# Reading the interface between a minibinder and a cupin

The binder covered a mixed surface on a Cupin type-2 domain-containing protein from Alphaproteobacteria. Strands and loops there presented acidic side chains, several asparagines, a phenylalanine and exposed backbone available for hydrogen bonding.

Target sequence: MTKHSTGYVHHKAKNAIWEQGFREYFEYRDLELGNATNGGHYAQVIRAKKAFTGGTGHHAHNVPFHWTYILKGWIEFDFKGVGVTKLEAGDCQYMPEGCHHELMACSDDLEMIEMYSPGEIGDIKIPDWRK

The starting minibinder, 87 residues long: MKITAEVIKRELSKELEGFKVVKITAEGENYKIIFRASPGYYDPKSDENIAIAKTILQDKETGLVLARKTKKISLEDYEELLKLAEQ

Backbone model:
């Protein structure tokens, strides 16, 4: 039961669909926000299938709003102008549009909520700022 | 079966170009399929800029999402879909 006449949606955890991500170490669970808002906003749970180290390359996101909340485990980013930052369970972060970052590592039990607006997000290749 | 196509314009900042989302809905008697494709993804494996397509299958009576799939598609395929949707 995902839609009400007012546009209200209740996504039940028992109806979760986990999809293998493009990165072998992540699975994604869509939270129905994208469909409910016709792509105005997006939300998903990301969970690790295994620990990861070694970096993922330098990126920037092309959305004005990007927010994450860590439910379990930890994840480590390197942010241009900030440095290496470790997020642990209970932590959250706001990543501004065009923020240069790299996903460095995560625990094998990582679980986090990711939200962004508008509901489609890309990854922009950027030069290595650490050179 | 009813098929509709829609182009949704997404604005970003003045420093980053906006983009267009191609939304295609295929609606049958009991189910609908909602497809959304958007550009802006750099694929490090192929070293190419590509688009991402997301599809859901939804039960019309209950509203339950029964399946979902995310795929990489070429910019060429995305642009063809966009042209068809804009007519």
């Amino acid at each position: 039961m995902t839609k009400h006449s007012t546009g209200y949606v209740h996504h039940k955890a028992k109806n979760a669909i986990w999809e293998q991500g493009f990165r072998e170490y992540f699975e994604y669970r869509d939270l129905e926000l994208g469909n409910a808002t016709n792509g105005g906003h997006y939300a998903q749970v990301i969970r690790a299938k295994k620990a990861f180290t070694g970096g993922t390359g330098h990126h920037a996101h092309n959305v004005p709003f990007h927010w994450t909340y860590i439910l379990k485990g930890w994840i480590e980013f390197d942010f241009k102008g900030v440095g290496v930052t470790k997020l642990e369970a209970g932590d959250c972060q706001y990543m501004p549009e065009g923020c240069h970052h790299e996903l460095m590592a995560c625990s094998d039990d990582l679980e986090m909520i990711e939200m962004y607006s508008p509901g489609e997000i890309g990854d922009i290749k950027i030069p290595d700022w650490r050179k | 079966m009813k098929i509709t196509a829609e182009v949704i314009k997404r604005e970003l900042s003045k420093e980053l170009e906006g983009f267009k989302v191609v939304k295609i809905t295929a609606e049958g008697e009991n189910y609908k399929i909602i497809f959304r494709a958007s550009p802006g993804y750099y694929d490090p494996k192929s070293d190419e800029n590509i688009a991402i397509a997301k599809t859901i299958l939804q039960d019309k009576e209950t509203g339950l999402v029964l399946a979902r799939k995310t795929k990489k598609i070429s910019l060429e395929d995305y642009e063809e879909l966009l042209k068809l949707a804009e007519q």

A script chose the substitutions, building each candidate on the current lead, initially the starting design. All structures were computed, and every effect reported here rests on a predicted interface score rather than a measurement.

## The face toward the target's Glu19, Asp30 and Phe22

K54M + V65N + L66M + R68Y was expected to reduce affinity sharply. In the lead, binder Arg68 formed a salt bridge with target Glu19, lay against Ile17 and Asp30, and joined binder Lys54 in hydrogen bonding to target Tyr42. The candidate had no reliable placement on the target. Removing positive charge beside an acidic patch was a plausible cause, though no substitution was isolated.

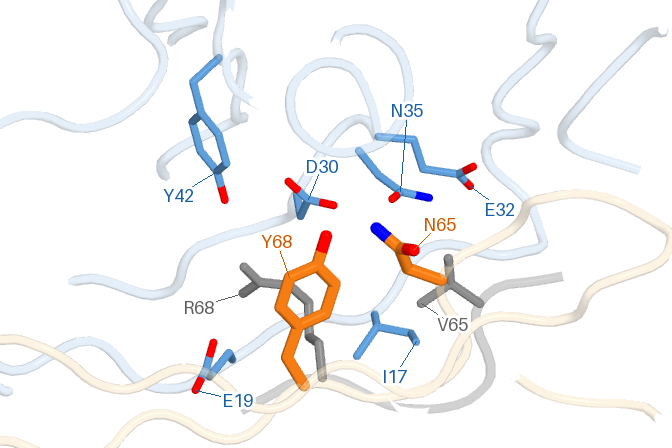
R68Y and V65N laid onto the lead's pose near target Glu19, Asp30 and Glu32, with old side chains gray, new ones orange and target residues blue. Only one of the repeated predictions is pictured each time, with dashes for its possible hydrogen bonds; the text goes by what most predictions agree on, which may be fewer bonds.

V21A + L64Q + V65P + R68D was also far inferior by the score, and its binding mode was uncertain. Aspartate at binder position 68 would have faced like charges on target Glu19 and Asp30. The valines that had rested on target Glu120 and Glu32 were replaced too.

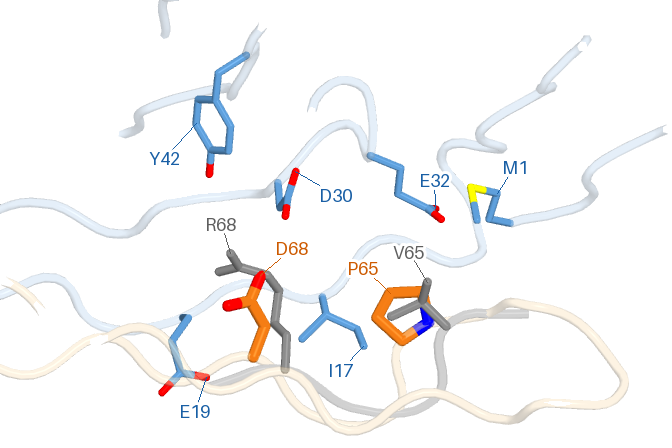
R68D and V65P near target Glu19, Asp30 and Glu32.

Y41I + K69I was predicted to be very harmful. Binder Tyr41 had lain against target Phe22 and Asp123, whereas isoleucine met Gly122. Position 69 only grazed target Glu19 either way. Meanwhile, binder Arg68 traded its Glu19 salt bridge for one with Asp30 and lost its hydrogen bond to target Tyr42, so the cost may have been spread across the interface.

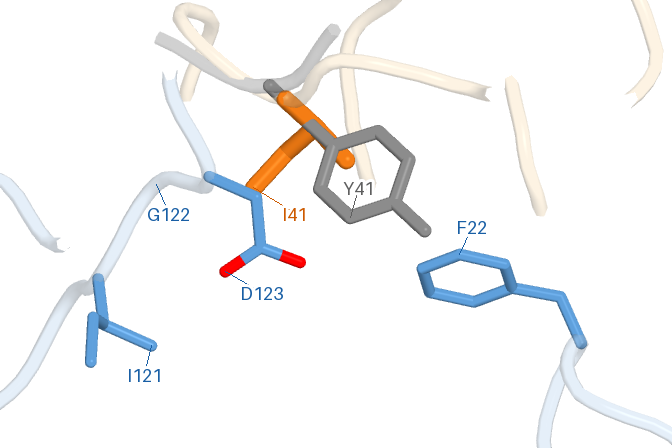
Y41I beside target Phe22, Gly122 and Asp123.

With S38T + L64I + L66F + K72I, expected affinity fell steeply. Binder Ser38 had touched target Glu120 and Lys72 had rested on Phe22, while both leucines were peripheral. The model could not place the candidate with confidence, leaving the cause unresolved.

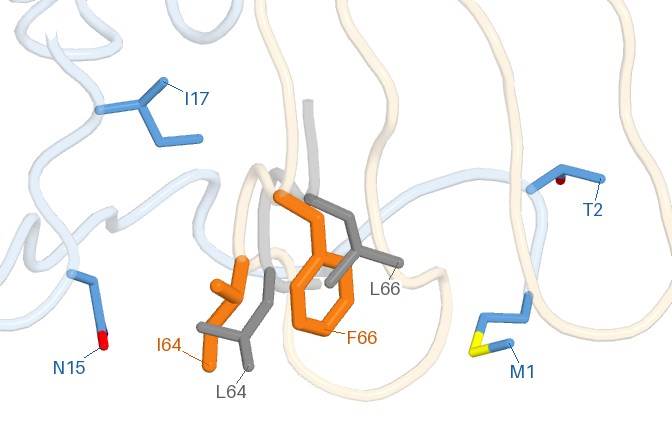
L64I and L66F near target Met1, Thr2, Asn15 and Ile17.

## Around the target's Asn38, Glu120 and Lys125

R10Q + L16M was inferior by the score. Binder Arg10 had formed a salt bridge with target Glu120 and hydrogen bonds to the backbone of Asn38 and Gly39. Glutamine, shorter and neutral, kept only the contact with Pro118. Binder Met16 still reached target Asn62 but lost leucine's contact with Glu97, so either change could have mattered.

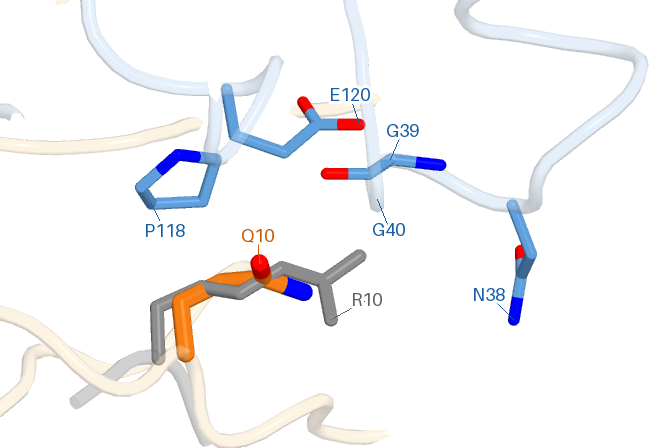
R10Q near target Asn38, Gly39, Pro118 and Glu120.

The prediction for R10T + K54F was strongly harmful, with no dependable bound arrangement. Threonine lacked the reach and charge that binder Arg10 had offered target Glu120, and phenylalanine could not donate binder Lys54's hydrogen bond to target Tyr42.

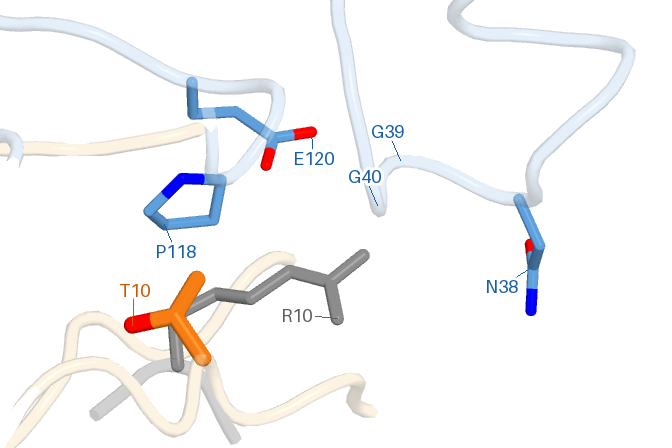
R10T laid onto the lead's pose near target Asn38, Gly39 and Glu120.

D47N + R68Y was expected to reduce affinity greatly. It neutralized the binder's side of the salt bridges from Asp47 to target Lys125 and from Arg68 to target Glu19. No convincing complex emerged, suggesting that at least one of these pairings helped position the binder.

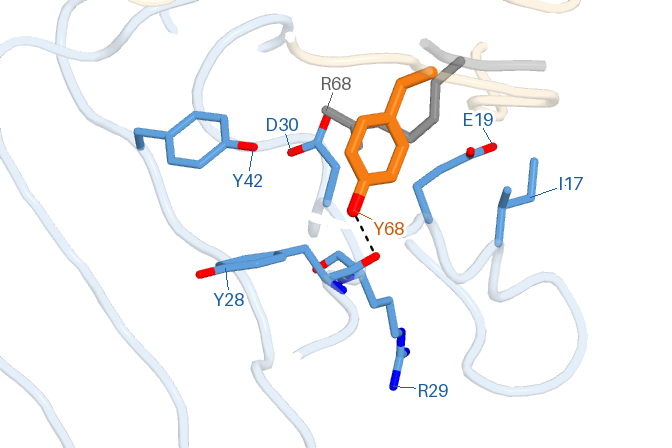
R68Y near target Ile17, Glu19, Asp30 and Tyr42.

R36Q + Y41L + Y42L + A67E scored far below the lead, again without a trustworthy pose. Binder Arg36 had linked target Asn38 and Glu120, while the tyrosines had covered target Phe22, Asp123 and Lys125. Binder Ala67 had been marginal. A lost charge and smaller contact surfaces were both possible explanations.

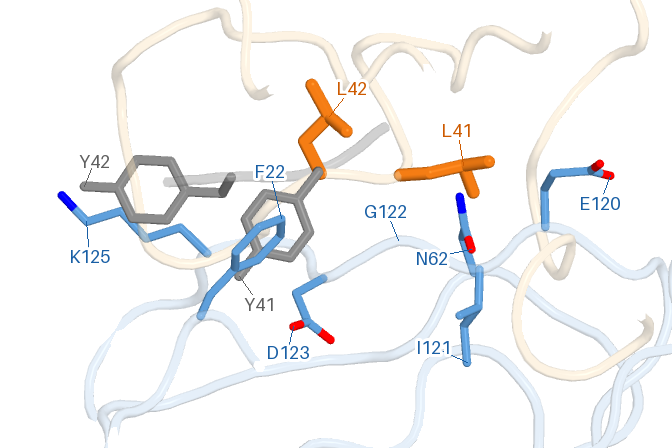
Y41L and Y42L laid onto the lead's pose near target Phe22, Asp123 and Lys125.

## The loops at the target's Asn62 and Glu97, and the binder's strands

L16F + K71R was expected to enhance affinity and became the current lead. Binder Phe16 kept leucine's contacts with target Asn62 and Glu97 and extended to Gly98, while position 71 still only brushed target Phe22. A broad ring covering more of these loops was the likelier explanation, although it was not tested alone. Binder Glu15 also ended up near the like charge of target Glu97.

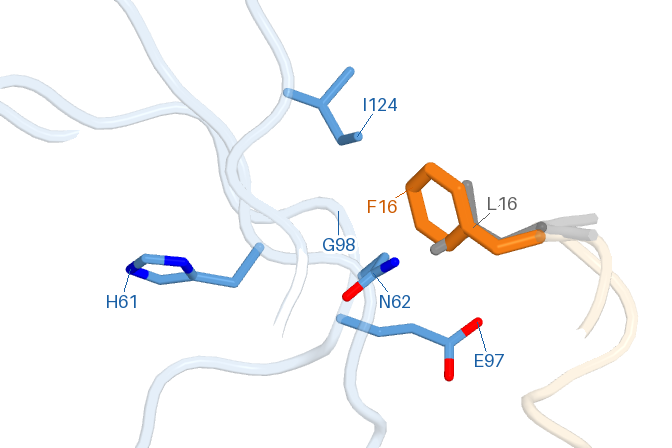
L16F beside target Asn62, Glu97 and Gly98.

L12W + E15R + R36E + R71K was predicted to be severely harmful, and its docking was unresolved. Arginine at binder position 15 might have complemented target Glu97, but Glu36 would have turned the salt bridge with target Glu120 into a repulsion. Tryptophan may also have crowded binder Leu12's place against target Asn62 and Pro118.

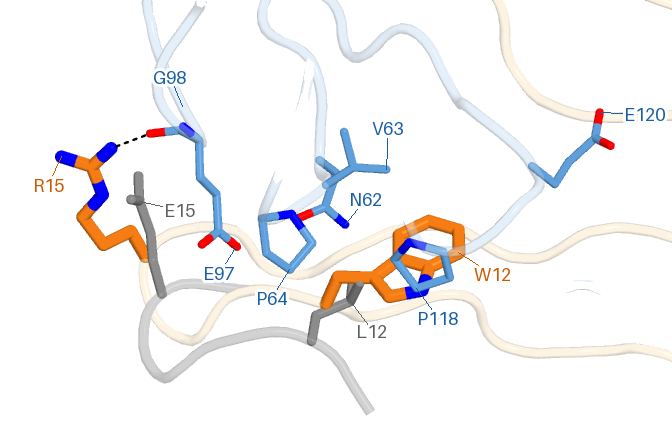
L12W and E15R near target Asn62, Glu97 and Pro118.

R36N + R71Y proved much inferior by the score. Binder Asn36 made no lasting target contact, giving up arginine's hydrogen bonds to Asn38 and salt bridge with Glu120. Position 71 remained at the fringe, which pointed to the loss of Arg36 as the probable cause.

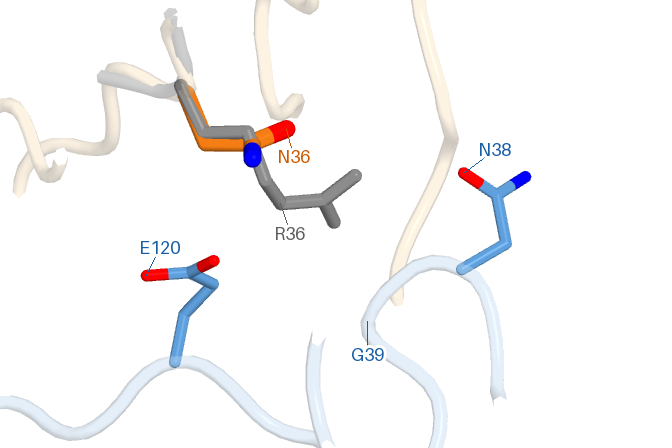
R36N near target Asn38, Gly39 and Glu120.

For E11R + I34T + Y42D + R71V, the expected reduction in affinity was large. Of the replaced binder residues, only Tyr42 had been closely engaged, pairing its backbone with target Asp123 and leaning on Lys125. Aspartate would have put a like charge near Asp123, but the pose was too uncertain to confirm this.

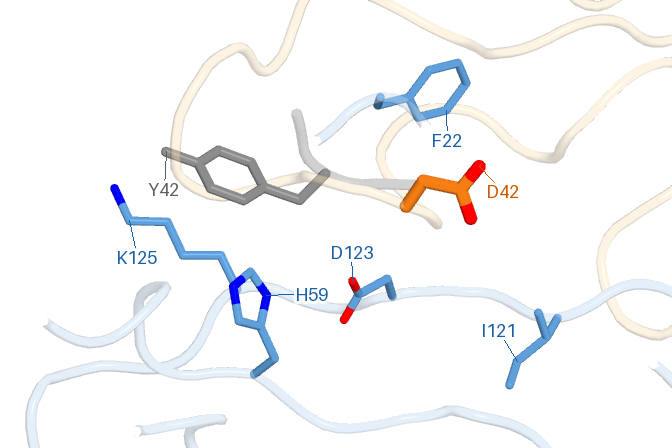
Y42D laid onto the lead's pose near target Asp123 and Lys125.

V21A + I52L was predicted to be highly harmful. Binder Ala21 scarcely reached target Glu120, which valine had pressed against, while Leu52 kept isoleucine's contact with target Phe22. These small contact changes did not explain so large a drop.

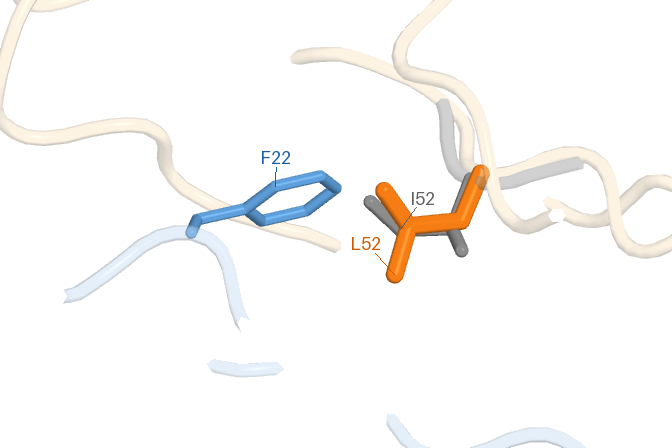
I52L beside target Phe22.

## The target's His59 and the stretch from Glu120 to Lys125

L12G + S38H + P44F + I52E was superior by the score and took over as lead. Binder Pro44 had made no stable contact, but phenylalanine reached target Gly57 and His59. Binder His38 and Glu52 stayed on target Glu120 and Phe22 respectively, while Gly12 gave up leucine's contacts.

Elsewhere, binder Arg10 moved its backbone-directed hydrogen bonding from target Asn38 and Gly39 to Glu120, and Phe16 reached target Ile124. The new aromatic coverage plausibly helped, though credit belonged to the whole set.

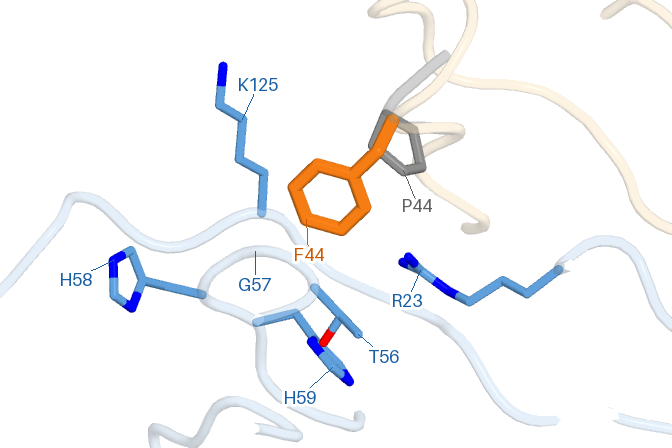
P44F beside target Gly57, His59 and Lys125.

F16G + R36V was expected to cut affinity drastically, and the model found no credible pose. Glycine removed the binder ring that had spanned target Asn62, Glu97, Gly98 and Ile124. Valine could supply neither Arg36's hydrogen bond to target Asn38 nor its charge for Glu120.

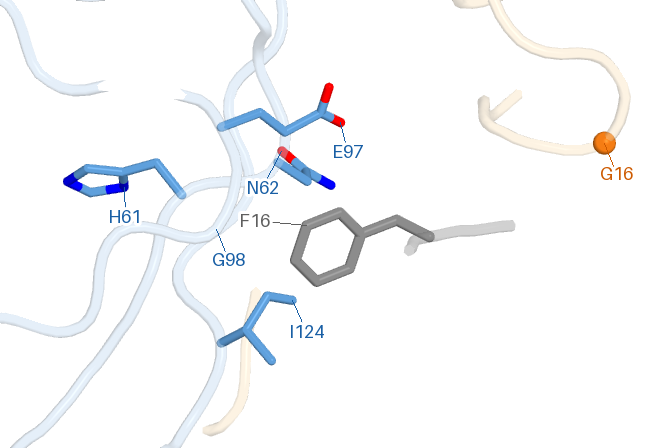
F16G laid onto the lead's pose near target Asn62, Glu97, Gly98 and Ile124.

I34K + Y42V was predicted to be harmful. Binder Val42 still touched target Lys125 but lost the hydrogen bond to it, along with the backbone pairing to Asp123. The previously peripheral position 34 gained a hydrogen bond to target Asn35, but brought a positive charge near target Lys3. Binder Phe44 also shifted off target Gly57. The losses apparently outweighed the new bond.

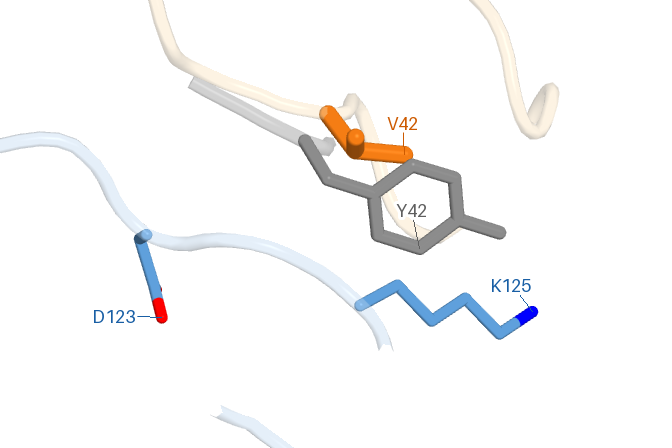
Y42V beside target Asp123 and Lys125.

E15Y + Y41N was expected to enhance affinity and replaced the lead. Binder Tyr15 settled against target Glu97, where glutamate had made little contact and carried the same charge. Binder Asn41 left target Phe22, met Gly122 and hydrogen bonded to the backbone of Asp123, while binder Gly40 switched its backbone bond from Asp123 to Asn62. Isoleucine at position 41 had also met Gly122 but could offer no side-chain hydrogen bond, which may partly explain the different outcomes.

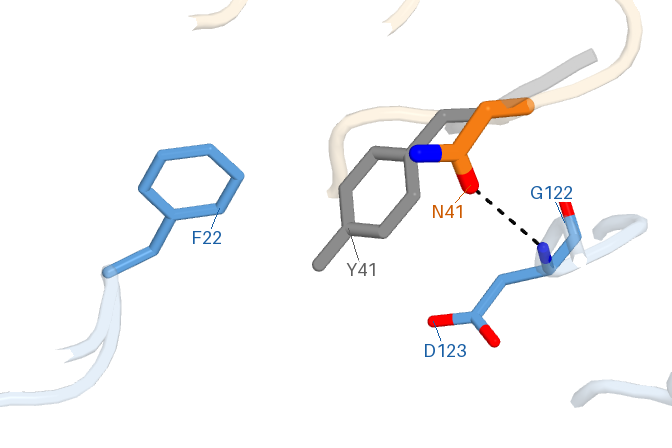
Y41N beside target Phe22, Gly122 and Asp123.

## The resulting interface

That candidate was the best overall, far superior to the start by the score and with a confidently predicted interface. It carried L12G + E15Y + L16F + S38H + Y41N + P44F + I52E + K71R.

Final sequence: MKITAEVIKREGSKYFEGFKVVKITAEGENYKIIFRAHPGNYDFKSDENIAEAKTILQDKETGLVLARKTRKISLEDYEELLKLAEQ

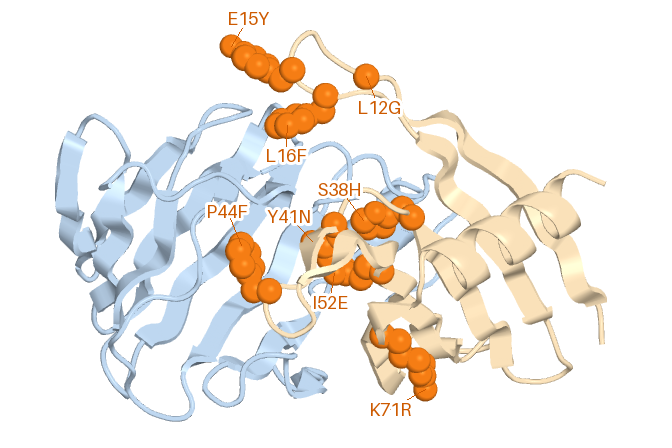
The whole final complex, with the target pale blue, the binder pale orange and side chains that differ from the start as orange spheres.

## What this target wanted from a binder

The predictions favored long, positively charged hydrogen-bond donors at three binder positions. In the final model, Arg68 paired with target Glu19 and Asp30, Arg36 bonded to Asn38, and Arg10 reached the backbone of Asn62 and Glu120. Every candidate that replaced one of these arginines scored worse, though always alongside other substitutions.

They also favored aromatic side chains against the target's loops: binder Tyr15 on Glu97, Phe16 across His61, Asn62, Glu97, Gly98 and Ile124, and Phe44 on Gly57 and His59. Along the target's Gly122 to Lys125 stretch, the preferred arrangement was binder Asn41 and Tyr42 hydrogen bonding to the Asp123 backbone, with Tyr42 and Asp47 holding Lys125.

The changes to avoid, as far as these combined substitutions showed, were neutral or acidic replacements for the three arginines, smaller side chains at binder positions 16, 21 and 42, and an aliphatic side chain at 41.